Client: How does a nanobody grip a site where acidic side chains, arginines and small nonpolar patches lie side by side? My target is a solute-binding protein family 3/N-terminal domain-containing protein from Xanthomonadaceae.

Target sequence: MFIRTWLALLLLSLAACNGYPRDTEGSSERARETMRVGVSHDPPFVELRAGHDPTGSEIELVQAFARDRGYTVEWIADGHDELMTALLDYRLHMVVGGHTDDSPWKDVGWSRDFVLRDPDGTLARRRFALPPGENAWQLTLDRYLHTRERMLR

Starting nanobody: EVQLVESGGGLVQPGGSLRLSCAASGFTIDDYAMSWVRQAPGKGLEWIGRISLVGKINYNPSLKSLVTISRDNSKNTLYLQMNSLRAEDTATYYCARTLSVGGPDDIGGLAYWGQGTTVTVSS

Consultant: It has to accommodate both charge and shape. The structures and outcomes here are all computed predictions, with no assay behind them. Numbering is sequential along each chain, not by an antibody scheme.

In the starting binder's CDR1, Asp30 hydrogen-bonds to target Arg91, Asp31 forms a salt bridge with target Arg36, and Tyr32 meets target Glu74 and Ile76. In CDR2, Leu53 sits among target Asp78, Ala86 and Arg91, while Ser52, Val54 and Lys56 gather around Glu82 on a target helix. In CDR3, Val101 rests on target Asp78 and Gly108 hydrogen-bonds to target Gly51. This design is the reference until another outranks it.

Client: What happens in the first step, with L53R and V54W?

Consultant: The predicted effect is strongly negative. Leu53 and Val54 originally fit against target Asp78, Arg91 and the helix, whereas the variant has no reliable pose. Crowding, or a positive charge near target Arg91, could be responsible, but the two substitutions cannot be separated.

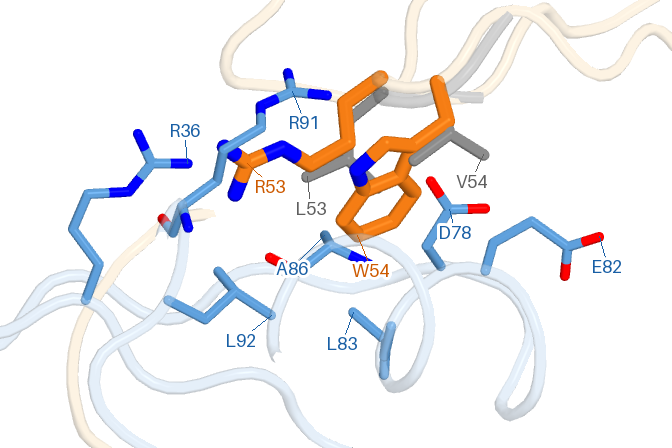
L53R and V54W laid onto the earlier pose, with old side chains gray, new ones orange, and target residues including Asp78, Glu82 and Arg91 blue. Throughout, dashed lines are the polar contacts of just the one model drawn; a bond that most other predictions lack is treated as absent in the text.

Client: What about A33K in CDR1 with G102R in CDR3?

Consultant: That scores far below the reference. Lys33, like the alanine, only grazes target Ala77 and Asp78, and Arg102 loses glycine's faint contact with target His41. Binder Val101 gains target Leu48, but neither new charge finds a salt bridge, which may contribute to the drop.

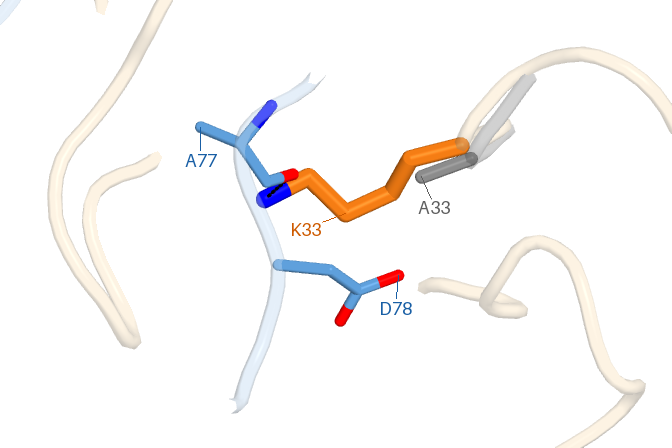
A33K beside target Ala77 and Asp78, with the old binder laid onto the new pose.

Client: And S100T with V101G, both in CDR3?

Consultant: This is a poorer predicted binder. Thr100 settles against target Leu48 and binder Arg50 gains a salt bridge to target Asp78, but Gly101 gives up valine's packing on that aspartate. Glycine may also loosen the loop.

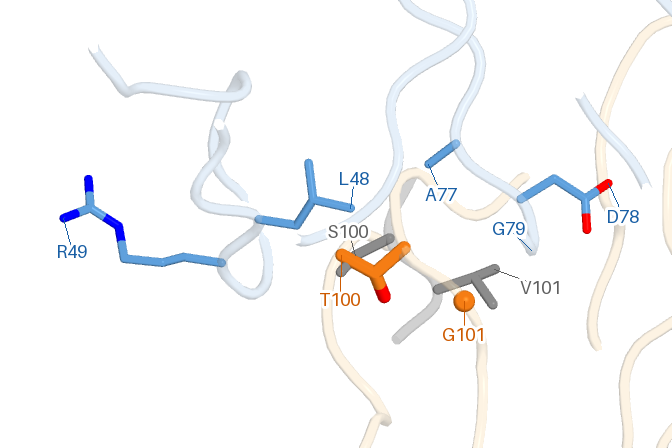
S100T and V101G near target Leu48, Ala77 and Asp78.

Client: How do D31E and Y32D fare?

Consultant: They score far below the reference, and the binder cannot be placed with confidence. Glutamate lengthens the partner of target Arg36, while aspartate removes the ring lying on target Ile76 and puts an acid near target Glu74. Lost packing and repulsion are plausible causes.

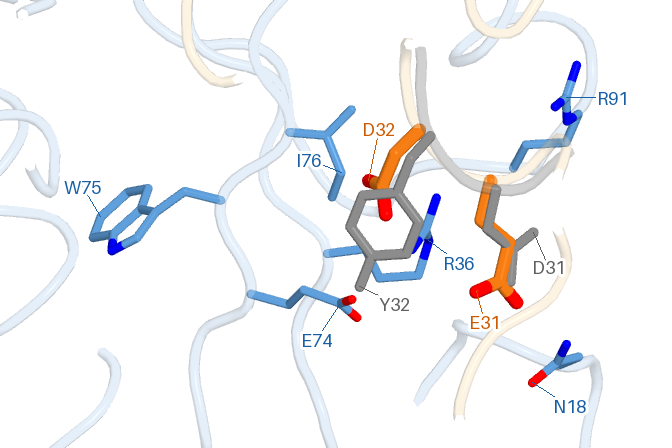
D31E and Y32D with target Arg36, Glu74 and Ile76.

Client: What does V101M do alone?

Consultant: Its predicted effect is negative. Methionine keeps valine's contact with target Asp78 and extends to target Ala77, so the contacts do not explain the decline.

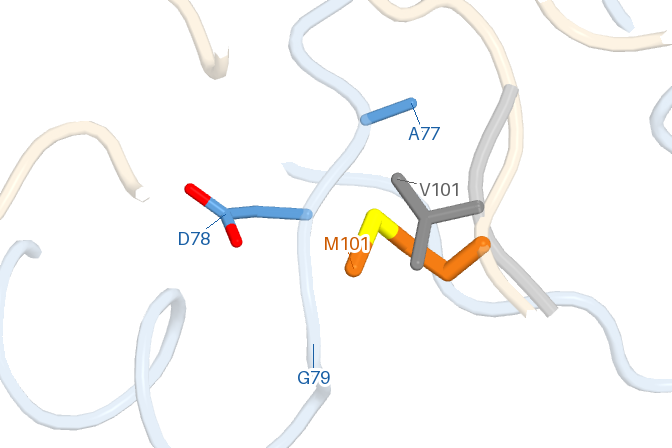
V101M beside target Ala77, Asp78 and Gly79.

Client: And S100T alone?

Consultant: It scores level with the reference, so it is not kept. Serine skims target Leu48, Arg49 and Ala77, while threonine, with its extra methyl, packs against Leu48. Binder Ala33 gains packing on target Asp78 as Leu53 loses it on target Arg91, perhaps an even trade.

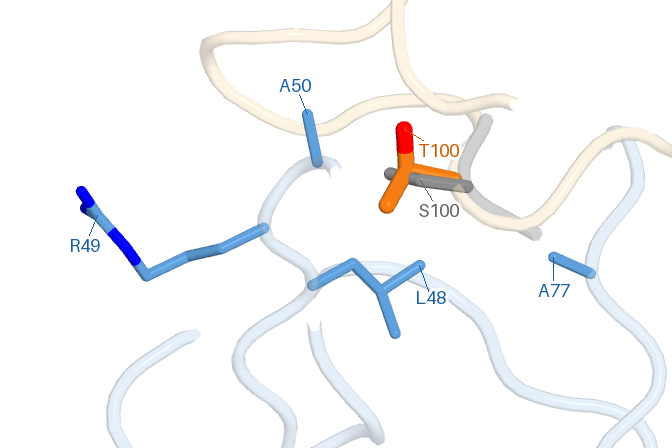
S100T near target Leu48, Arg49, Ala50 and Ala77.

Client: Suppose the step is S52N with V101N?

Consultant: The result is a much poorer predicted binder, with no dependable pose. Ser52 and Val101 normally lie against target Glu82 and Asp78, respectively. The amides may fit badly there, or cost too much to strip of water.

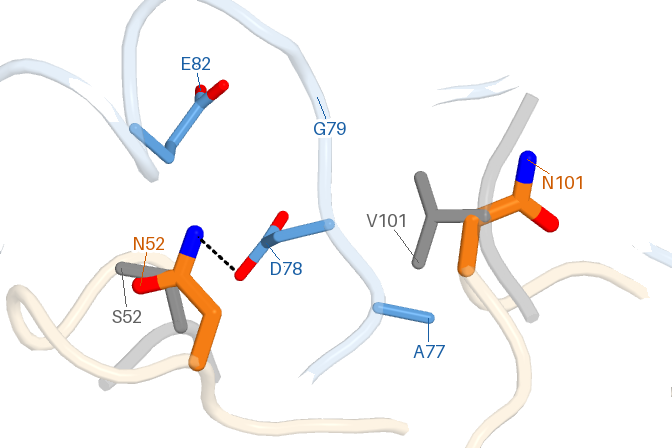
S52N and V101N with target Ala77, Asp78 and Glu82.

Client: What comes of D31V?

Consultant: It scores below the reference. Valine reaches target Ile76 but gives up the salt bridge, hydrogen bond and packing with target Arg36. Binder Leu53 and Lys56 also lose some packing. New contacts from binder Arg50 and Leu99, to target Asp78 and Ala77, apparently do not compensate.

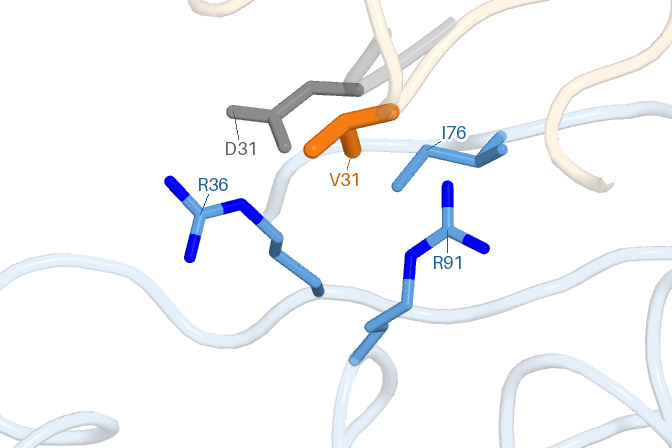
D31V among target Arg36, Ile76 and Arg91.

Client: How about S52K and V54Y in CDR2?

Consultant: The predicted effect is strongly negative, and no trustworthy pose emerges. Lysine might seem a match for target Glu82, but binder Lys56 already pairs with it. Serine and valine sit close against the helix, so I suspect the larger pair lacks room.

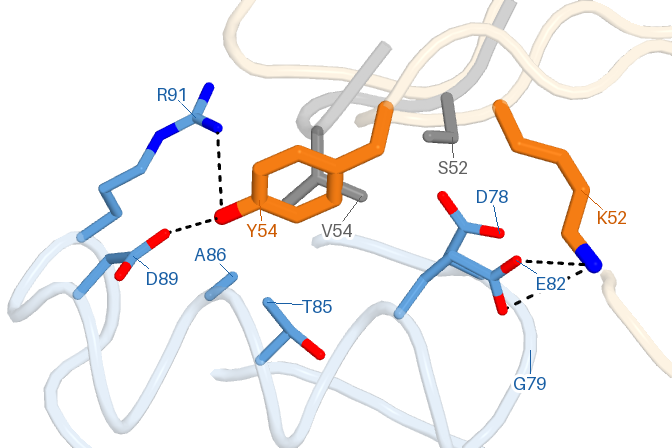
S52K and V54Y with target Glu82, Thr85 and Ala86.

Client: What follows from D31S with G108A?

Consultant: It is a poorer predicted binder. Ser31 keeps the backbone hydrogen bond to target Arg36 but loses the salt bridge and packing, and Ala108 loses the backbone bond to target Gly51. Binder Arg50 gains a salt bridge to target Asp78. Either substitution could account for the decline.

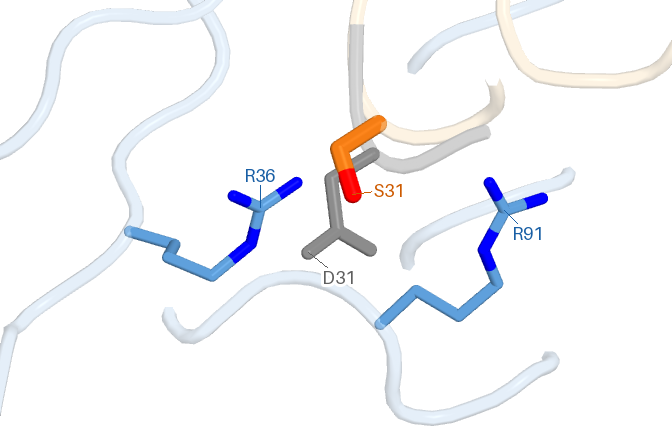
D31S near target Arg36 and Arg91.

Client: And S52T with G103K?

Consultant: The pair scores below the reference. Thr52 touches target Asp78 as well as Glu82, and binder Leu53 gains target Ile76, but Val54 comes off target Ala86. In CDR3, Lys103 loses glycine's light contact with target His41 and Leu48. CDR2 may be seated less well, though neither substitution is isolated.

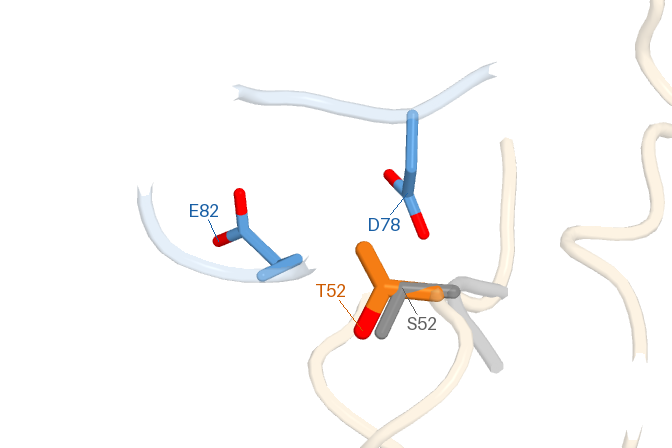
S52T beside target Asp78 and Glu82.

Client: What does G108D do?

Consultant: The predicted effect is positive, and this becomes the reference. Asp108 loses glycine's backbone bond to target Gly51 and merely brushes target Ala50, while binder Asp30 gains a salt bridge with target Arg91. The benefit may therefore be indirect, and that backbone bond appears dispensable.

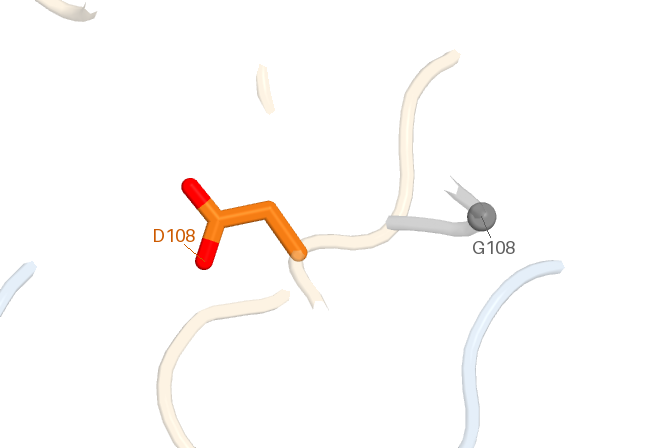
G108D with the old binder laid onto the new pose and no target residue close enough to draw.

Client: With Asp108 carried forward, what about L99Y and V101P?

Consultant: They score below the new reference. In CDR3, Tyr99 trades target Gly51 for Arg49 and His52, hydrogen-bonding to the latter's backbone. Pro101 leaves target Ala77 and Asp78 for His41 and Leu48. The salt bridge from binder Asp30 disappears, as does packing by binder Lys56 and Pro104, suggesting that a reshaped loop disturbs contacts elsewhere.

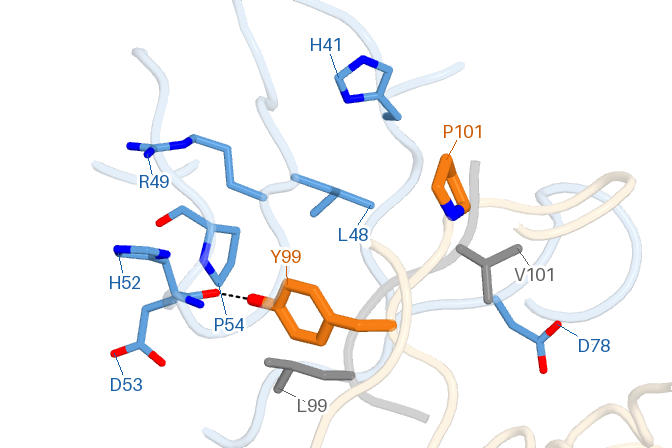
L99Y and V101P with target His41, Leu48, Arg49, His52 and Asp78.

Client: How do Y32F and T98V fare?

Consultant: They give a better predicted binder, and both join Asp108 in the reference. Phe32 lacks tyrosine's hydrogen bond to target Glu74 but packs against both that residue and Ile76. Val98 in CDR3 only grazes target Ala77, as threonine does. Each substitution removes a hydroxyl, which may make burial easier, but neither can take the credit alone.

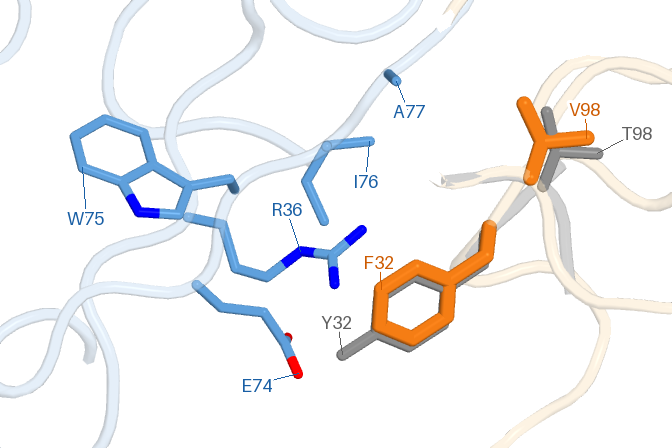
Y32F and T98V near target Glu74, Ile76 and Ala77.

Client: What about F32N with G103L?

Consultant: That scores far below the reference. Asn32 hardly reaches target Ile76 and loses Glu74, while Leu103 finds no lasting partner in place of target His41 and Leu48. Binder Asp31 and Ala33 gain contacts with target Arg91 and Asp78, respectively. Losing the ring is a plausible cause, consistent with the step containing Y32D, though both involve a second substitution.

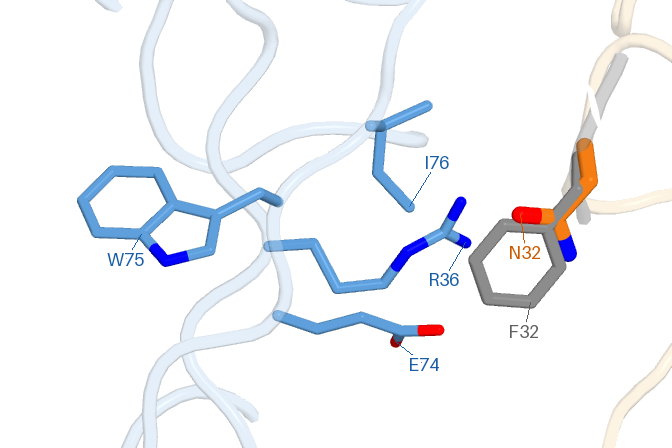
F32N with target Arg36, Glu74, Trp75 and Ile76.

Client: And S100W?

Consultant: It is a much poorer predicted binder. Tryptophan presses against target Leu48 and Arg49, which serine only skims, and binder Asp31 and Leu53 gain contacts too. Those gains do not explain the result; the bulky ring may strain the loop.

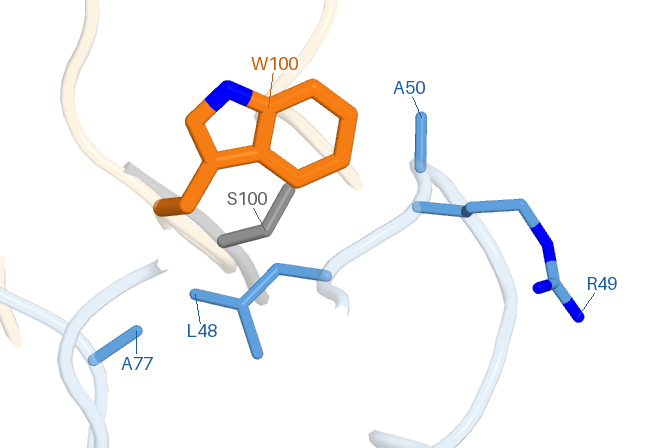
S100W beside target Leu48, Arg49, Ala50 and Ala77.

Client: What happens when D31V comes with L99G?

Consultant: The predicted effect is negative. Val31 lies against target Arg36 and Ile76 but loses the backbone hydrogen bond to Arg36. Gly99 gives up leucine's packing on target Gly51 and His52. Fresh packing by binder Leu53, Val101 and Ala111 seems insufficient to offset these losses.

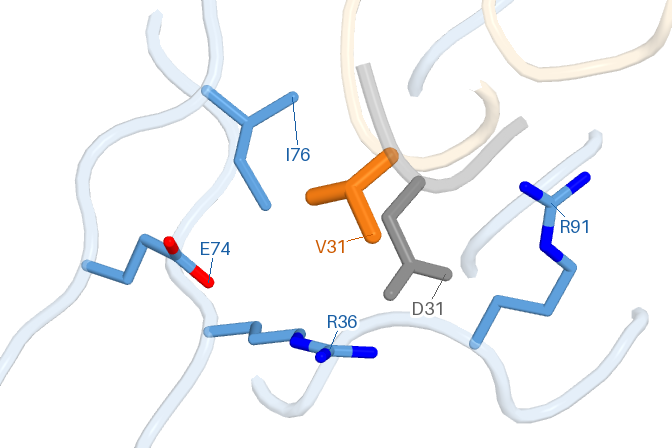
D31V near target Arg36, Glu74, Ile76 and Arg91.

Client: And S100T together with V101M?

Consultant: The pair scores above the reference and is kept. Thr100 stays in light contact with the target loop around Leu48, now also brushing His52, and Met101 covers target Ala77 as well as Asp78. Singly, on the starting design, S100T is neutral and V101M is negative. They may help each other or depend on the substitutions already kept; the contacts do not settle which.

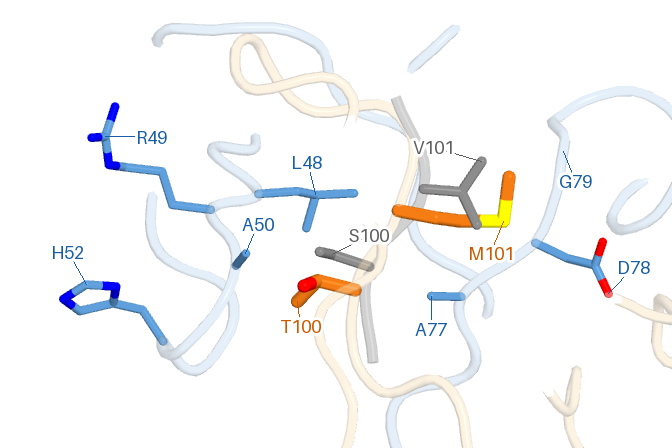
S100T and V101M with target Leu48, His52, Ala77 and Asp78.

Client: Which design is best overall?

Consultant: The one carrying Y32F, T98V, S100T, V101M and G108D. It scores far above the start, and its interface is predicted with confidence.

Its sequence is: EVQLVESGGGLVQPGGSLRLSCAASGFTIDDFAMSWVRQAPGKGLEWIGRISLVGKINYNPSLKSLVTISRDNSKNTLYLQMNSLRAEDTATYYCARVLTMGGPDDIDGLAYWGQGTTVTVSS

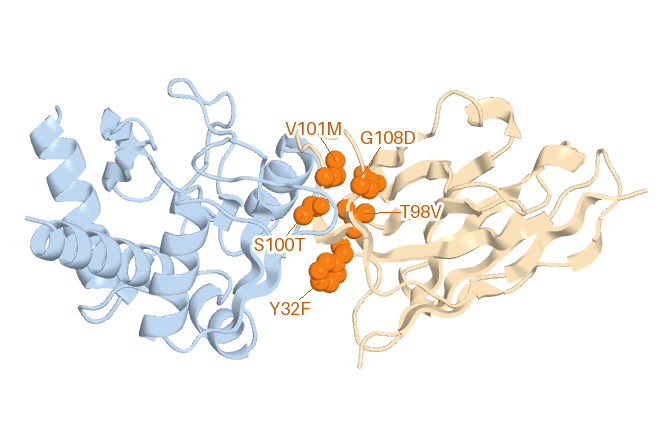
The whole final complex, with the target pale blue, the binder pale orange and the side chains that differ from the start as orange spheres.

Client: So what does this target want from a binder?

Consultant: The predictions favor aspartates at binder positions 30 and 31, paired with target Arg91 and Arg36, and an aromatic ring at 32, with no need for a hydroxyl, against target Glu74 and Ile76. In CDR2 they favor small Ser52 and aliphatic Leu53 and Val54 against target Asp78 and the helix, with Lys56 balancing target Glu82.

In CDR3 they favor a nonpolar side chain at 101 over target Ala77 and Asp78, with Pro104 on target His41. Methionine at 101 comes out ahead only alongside Thr100 and the other retained substitutions. Aspartate is favored at 108 despite little direct contact.

The predictions argue against enlarging the CDR2 contact residues, removing the acid at 31 or the ring at 32, placing tryptophan at 100, and adding unpartnered positive charges, although several of these warnings rest on paired substitutions.